# Mutating a nanobody against a Sanguibacter anti-sigma B factor antagonist

The target was the anti-sigma B factor antagonist from Sanguibacter: MGNAEVGAFALDDKNESRWILTGEIDISVHEKFREVWSVDRRSATPVDVDMSDVTFIDSSGLRILYDARRATPEDEVPTLTNVPERVRWIIDVTGLTEMFRLVPAAPES

The starting nanobody, numbered sequentially rather than by an antibody scheme, was: DVQLQASGGGSVQAGGSLRLSCVASQNLDDFFVLGWYRQVPGSQRERVALILFDYESYAGSVEGRFTISRDNAKNSIYLQMNNLKPEDSAVYYCRAFDSRLYWGQGTQVTVSS

A model of the two together, with the target as the first chain:
């Protein structure tokens, strides 16, 4: 991919509990997500959202993170991996820190 | 250009109940998260309750006593406050977030012993 601003959603081919977000995550990406993950679909294990290539996210894109929580078993929380500083700031300022487990973006992780 | 109008504050004796309302100038689905905050003079605003679609979160000091809810048809969120205590006395604000933070004007809640 030559343009990191193009938004995309994909499931990991080997683990459909791992969601991969890339680029600018907006309403168009949410629409693509809905074509892949139905509203009624649940994951047997907590969803892991890989955000390592996310460059931007708006309120429409943030709905995908809410859907990760809904798809995750009720007594668990989804994991957000390699969370960009912008997204971390949003979670902090909105008070949603209990809704997700944030895995730090370490240089070697 | 988002406007939030909070109402429903007032004076009540300890053990009493109040229901706060906040009307948004646009559809609640335009926002990612909505919530209620409160502030006593000299302190920072503190989170009371949040709602994100069907996910709700509460400050520990109000859990079990306060309930947040939403009515999309009326562009409104509510805070039902039961078993009120003097320490709940504060100015209450509603807040919305889409990519920016929007605050309503405050409504005073006063709980007397």
């Amino acid at each position: 991919m030559g343009n990191a601003e193009v938004g995309a959603f994909a499931l990991d081919d080997k683990n459909e509990s791992r969601w991969i977000l890339t680029g600018e995550i907006d309403i168009s990406v949410h629409e693509k997500f809905r074509e892949v993950w139905s509203v009624d679909r649940r994951s047997a294990t907590p969803v892991d959202v890989d955000m390592s290539d996310v460059t931007f996210i708006d309120s429409s894109g943030l709905r995908i993170l809410y859907d990760a929580r809904r798809a995750t078993p009720e007594d668990e929380v989804p994991t957000l991996t390699n969370v960009p500083e912008r997204v971390r700031w949003i979670i902090d300022v909105t008070g949603l820190t209990e809704m997700f487990r944030l895995v730090p973006a370490a240089p070697e992780s | 250009d988002v406007q939030l109008q909070a109402s429903g504050g007032g004076s009540v004796q300890a053990g009493g109940s109040l229901r706060l309302s906040c009307v948004a100038s646009q559809n609640l689905d335009d926002f990612f998260v909505l919530g209620w905050y409160r502030q006593v003079p000299g302190s920072q605003r503190e989170r009371v309750a949040l709602i994100l679609f069907d996910y709700e979160s509460y400050a520990g000091s109000v859990e079990g006593r306060f309930t947040i809810s939403r009515d999309n048809a009326k562009n409104s969120i509510y805070l039902q406050m039961n078993n009120l205590k003097p320490e709940d006395s504060a100015v209450y604000y509603c807040r919305a977030f889409d990519s920016r933070l929007y605050w309503g004007q405050g409504t005073q809640v006063t709980v007397s012993s």

All structures and binding effects described here were computed, and none has been tested experimentally.

## Step 1: L50S and F97P

With L50S and F97P in place, the binder was predicted to roughly match the starting design, which remained the working design. In CDR2, Ser50 traded leucine's contact with target Gly95 for a hydrogen bond to the target's Thr94 backbone. In CDR3, Pro97 kept target Thr94 but lost Trp89 and Ile90, while binder Arg95 lost its backbone partners. Gains and losses may have cancelled.

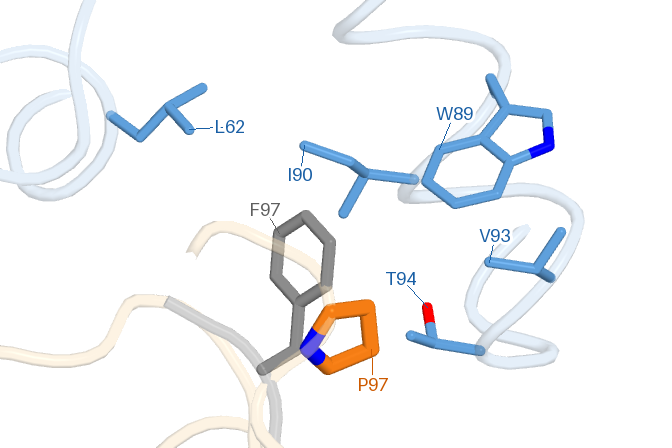
F97P is shown near target Trp89, Ile90 and Thr94, with the old side chain gray, the new one orange and target residues blue. In every panel, a dashed line is a polar contact in that particular model; the text follows the consensus of the predictions, so the two can differ.

## Step 2: F32Y and L50Y

Given F32Y and L50Y, the binder was expected to bind worse. Phe32, in CDR1, had rested against target Leu62 and Leu96, and Leu50 against Gly95. The variant had no reliable binding pose, so a hydroxyl among leucines or a crowded ring at 50 remained only possible explanations.

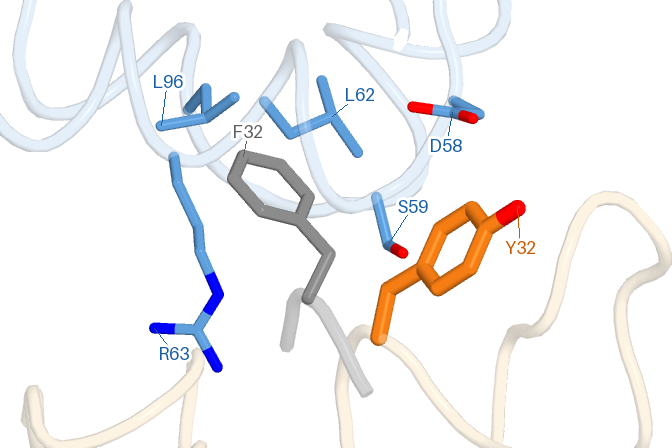
F32Y is shown with target Leu62, Arg63 and Leu96.

## Step 3: F32L and F53L

Next to the working design, the F32L/F53L variant was predicted to bind worse. These mutations removed the ring against target Leu62 and Leu96 and the CDR2 ring against target Arg63 and Tyr66. The complex could not be modeled with confidence, and neither mutation could be blamed alone.

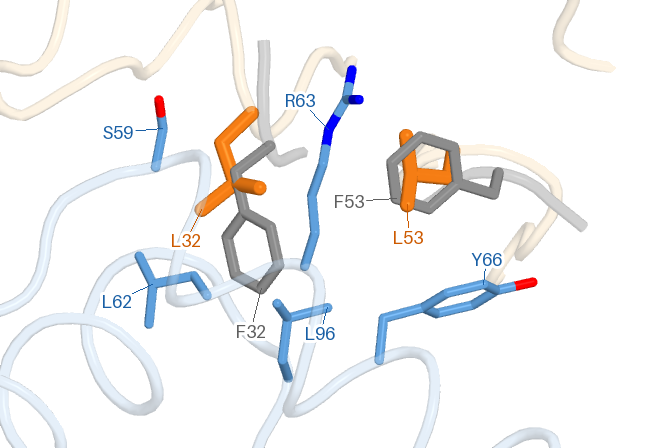
F32L and F53L are shown with target Leu62, Arg63, Tyr66 and Leu96.

## Step 4: L52I

Our calculations indicated that L52I disfavored complex formation. Leu52, in CDR2, had nestled among target Tyr66, Leu96 and Met99. Isoleucine is similarly hydrophobic but branches nearer the backbone. Without a dependable pose, the contacts offered no explanation.

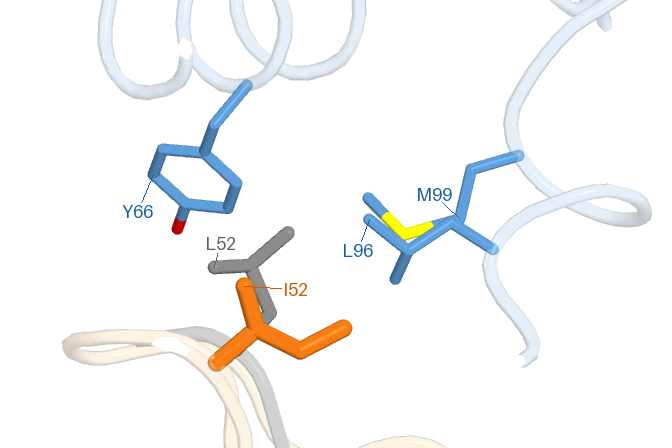
L52I is shown with target Tyr66, Leu96 and Met99.

## Step 5: F97Y

With F97Y in place, predicted binding was about the same, and the mutation was not kept. Tyrosine held phenylalanine's contacts with target Ile90 and Thr94, lost Trp89 and made no hydrogen bond to the target.

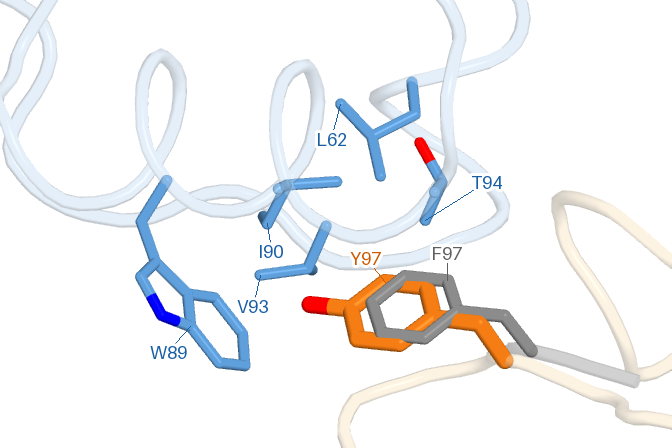
F97Y is shown with target Trp89, Ile90 and Thr94.

## Step 6: L50I

Given L50I, the binder was expected to bind better, and this became the working design. Ile50 still lay over target Gly95 and also reached Leu96, as binder Tyr55 now did. Glycine leaves the helix end exposed, and isoleucine's shape probably fitted it more closely.

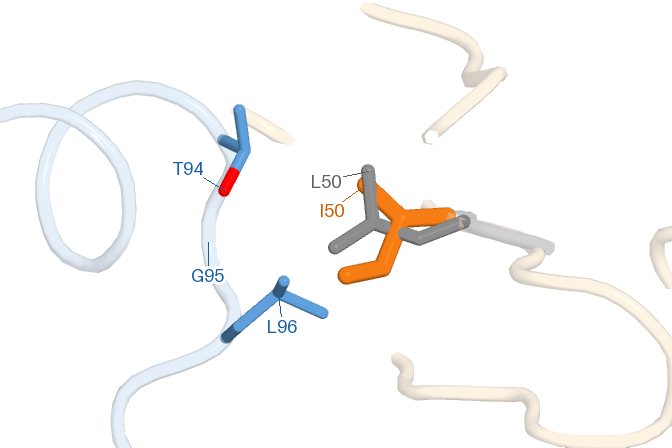
L50I is shown with target Thr94, Gly95 and Leu96.

## Step 7: S99N and L101F

The CDR3 variant with S99N and L101F was predicted to bind better than the working design, and both mutations were carried forward. Ser99 had only grazed target Arg86, whereas Asn99 formed hydrogen bonds with target Ser59. Phe101 extended leucine's contact with target Val93 to Trp89 and Thr94. Either gain could have outweighed Ile50's loss of its target contacts.

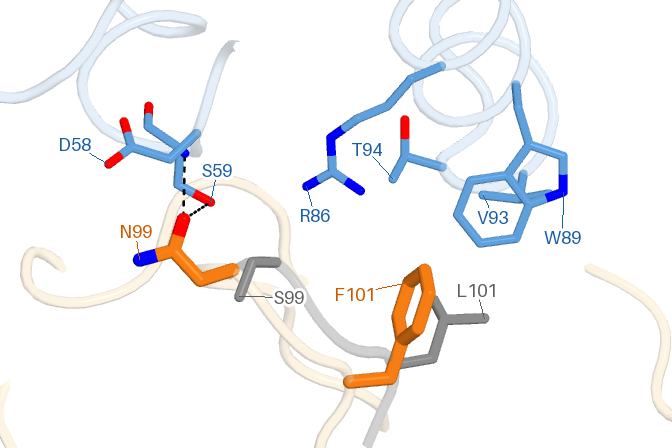
S99N and L101F are shown with target Ser59, Arg86, Trp89, Val93 and Thr94.

## Step 8: R95Y and N99D

Our calculations indicated that R95Y with N99D disfavored binding. In CDR3, Tyr95 hydrogen-bonded to the backbone of target Thr94, where arginine had bonded to that of Val93. Asp99 retained only part of the bonding to target Ser59, and binder Phe101 lost target Trp89. Arginine's positive charge may have suited the carbonyls at the helix end, although its role was not isolated.

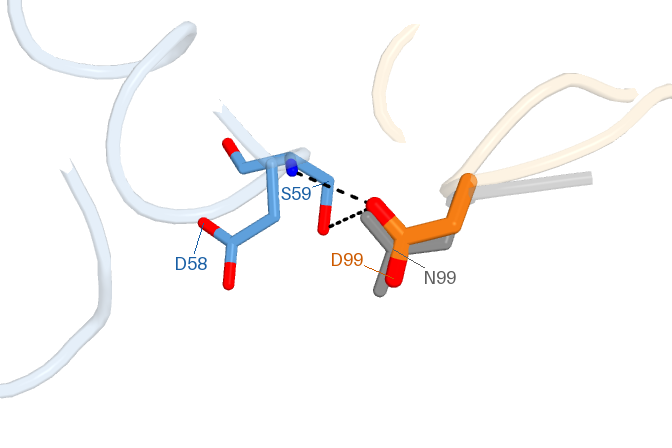
N99D is shown with target Asp58 and Ser59.

## Step 9: S57D

With S57D in place, the binder was predicted to underperform the working design. Ser57, in CDR2, had just brushed target Gly95. Aspartate also came near target Glu98, suggesting repulsion between like charges, and binder Asn99 lost a hydrogen bond to target Ser59.

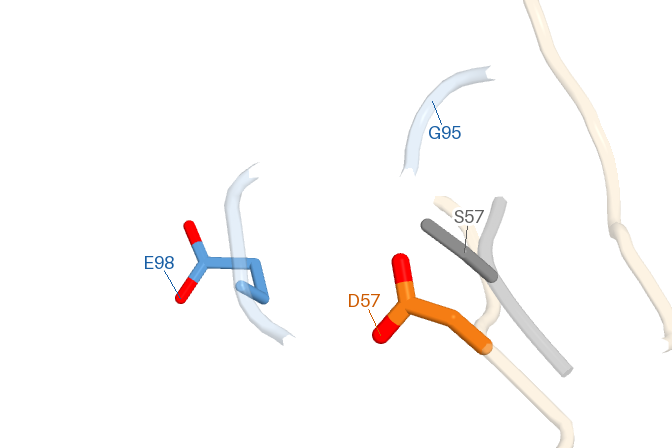
S57D is shown with target Gly95 and Glu98.

## Step 10: F32V and Y55N

Given F32V and Y55N, the binder was expected to bind far worse. Phe32 had covered target Leu62, Arg63 and Leu96, and Tyr55, in CDR2, had covered Leu96 and Met99. No trustworthy pose emerged. Removing both rings may have left this hydrophobic patch poorly buried.

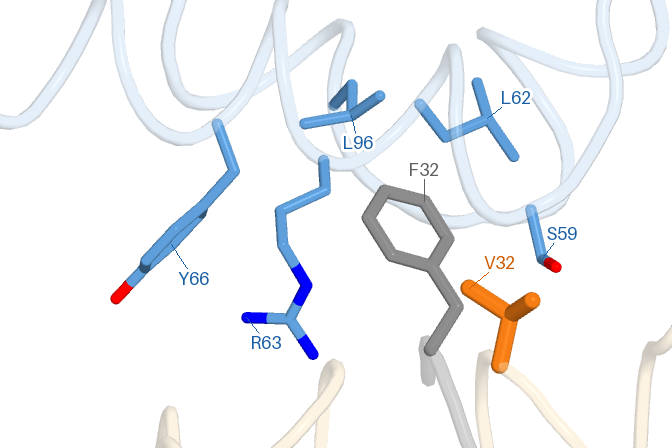
F32V is shown with target Leu62, Arg63 and Leu96.

## Step 11: F53Y

Next to the working design, the F53Y variant was predicted to bind better and replaced it. The ring stayed against target Tyr66, while simple packing on target Arg63 became a hydrogen bond, plausibly through the added hydroxyl. Elsewhere, binder Ile50 regained target Gly95, and binder Val33 lost target Thr94.

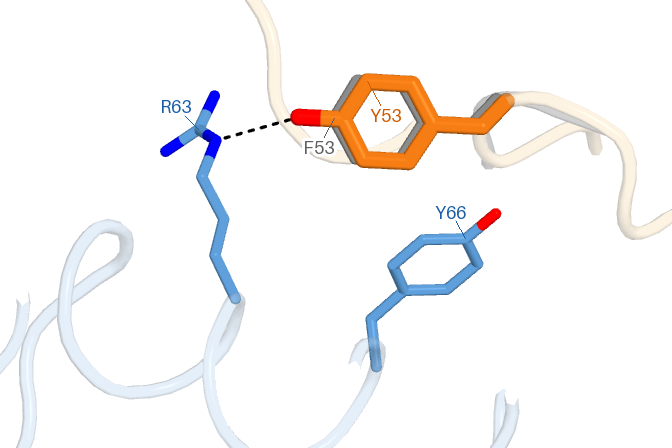
F53Y is shown with target Arg63 and Tyr66.

## Step 12: L52I

Our calculations indicated that L52I was about neutral in this background, and leucine was retained. Ile52 kept target Tyr66 and Leu96 but lost Met99, and binder residues 32, 33 and 55 lost target Leu96. The contrast with step 4 suggested that tolerance depended on the rest of the binder.

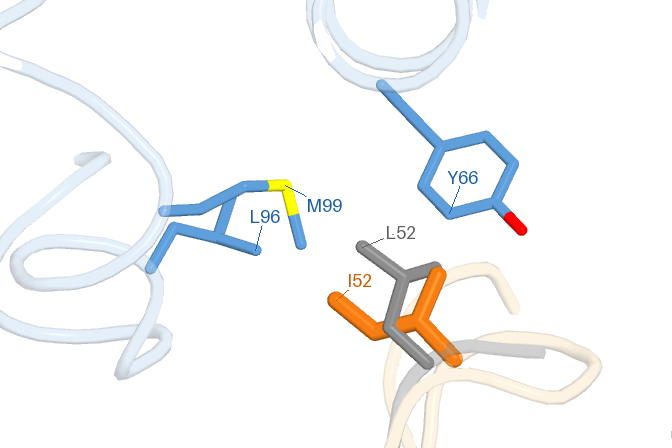
L52I is shown with target Tyr66, Leu96 and Met99.

## Step 13: F32V and F97Y

With F32V and F97Y in place, the binder was predicted to outperform the working design, and both were adopted. Val32 kept target Leu62 and Arg63 and exchanged Leu96 for Ser59. Tyr97 kept target Thr94 and shifted from Ile90 to Leu62, perhaps using space that Phe32 had vacated. Binder Ser57 gained a hydrogen bond to target Glu98, and binder Asp98 swapped a salt bridge with target Arg63 for a hydrogen bond to Ser59. F97Y had been neutral earlier and F32V had fared badly alongside Y55N, so context appeared to matter.

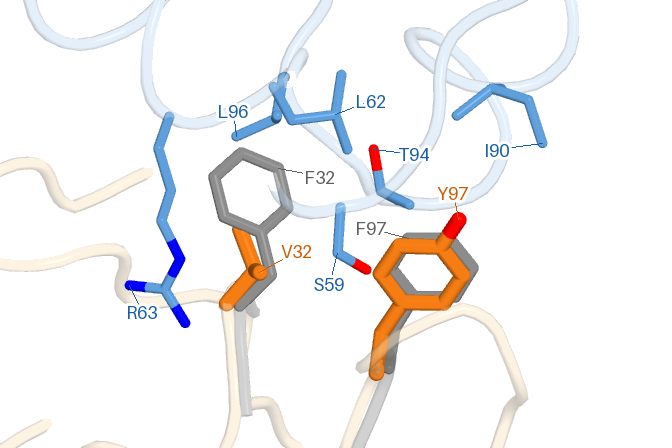
F32V and F97Y are shown with target Ser59, Leu62, Arg63, Ile90 and Thr94.

## Step 14: S57H

Given S57H, the binder was expected to bind about as well, and serine stayed. Histidine leaned on target Glu98 instead of hydrogen-bonding to it, and binder Arg47 reached target Gly95. The added packing may have offset the lost bond.

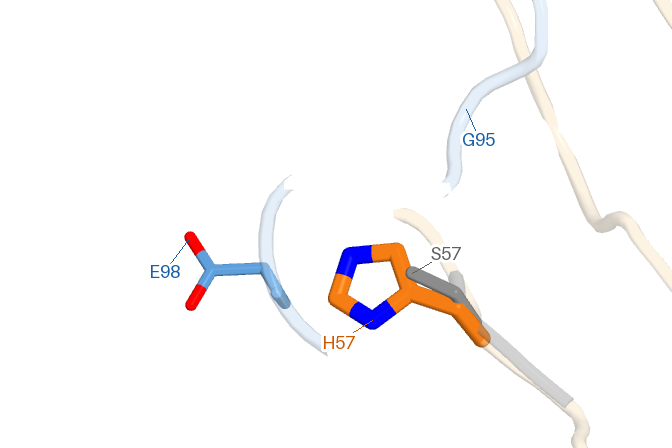
S57H is shown with target Gly95 and Glu98.

## Step 15: I50T

Next to the working design, the I50T variant was predicted to bind worse. Isoleucine had covered target Gly95, but the smaller, polar threonine only skimmed Thr94 and Gly95. Binder Ser57 switched from target Glu98 to the Gly95 backbone, and binder Arg95 lost its bond to target Thr94. Isoleucine's branching pattern alone was apparently not enough.

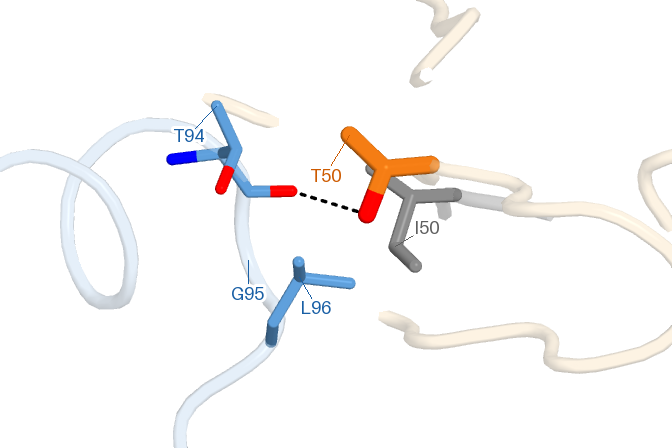
I50T is shown with target Thr94, Gly95 and Leu96.

## Step 16: I50L

Our calculations indicated that the reversion I50L disfavored complex formation. Leucine still touched target Gly95, but binder Tyr55 lost target Leu96. This mirrored step 6 and suggested that Ile50 helped seat the Tyr55 ring.

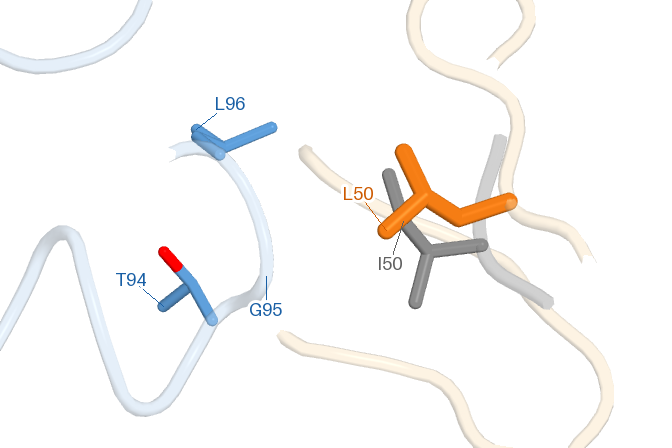
I50L is shown with target Thr94, Gly95 and Leu96.

## The final design and what the target favored

The best design overall came from step 13 and carried F32V, L50I, F53Y, F97Y, S99N and L101F. It had a confidently modeled interface and was predicted to bind far better than the start.

Its sequence was: DVQLQASGGGSVQAGGSLRLSCVASQNLDDFVVLGWYRQVPGSQRERVAIILYDYESYAGSVEGRFTISRDNAKNSIYLQMNNLKPEDSAVYYCRAYDNRFYWGQGTQVTVSS

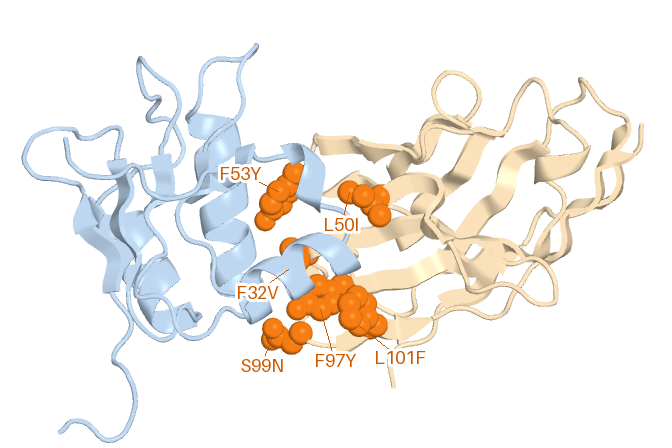
The final complex is shown with the target pale blue, the binder pale orange and the mutated side chains as orange spheres.

The predictions favored hydrophobic cover for the target's helical face. Binder Leu52 and Tyr55 lay on target Leu96 and Met99, Ile50 on Gly95, and Phe101 on Val93 and Thr94. The small Val32 and aromatic Tyr97, best regarded as a pair, shared target Leu62.

Around this core, the models favored hydrogen-bonding side chains. Binder Tyr53 engaged target Arg63, Asp54 met Tyr66 and Arg69, Ser57 met Glu98, and Asp98 and Asn99 met Ser59. Binder Arg95 bonded to the backbone of target Val93 and Thr94.

The calculations argued against an acid at binder position 57 and against threonine or leucine in place of Ile50. They also disfavored F32Y with L50Y, R95Y with N99D, and removing the ring at 32 together with the one at 53 or 55.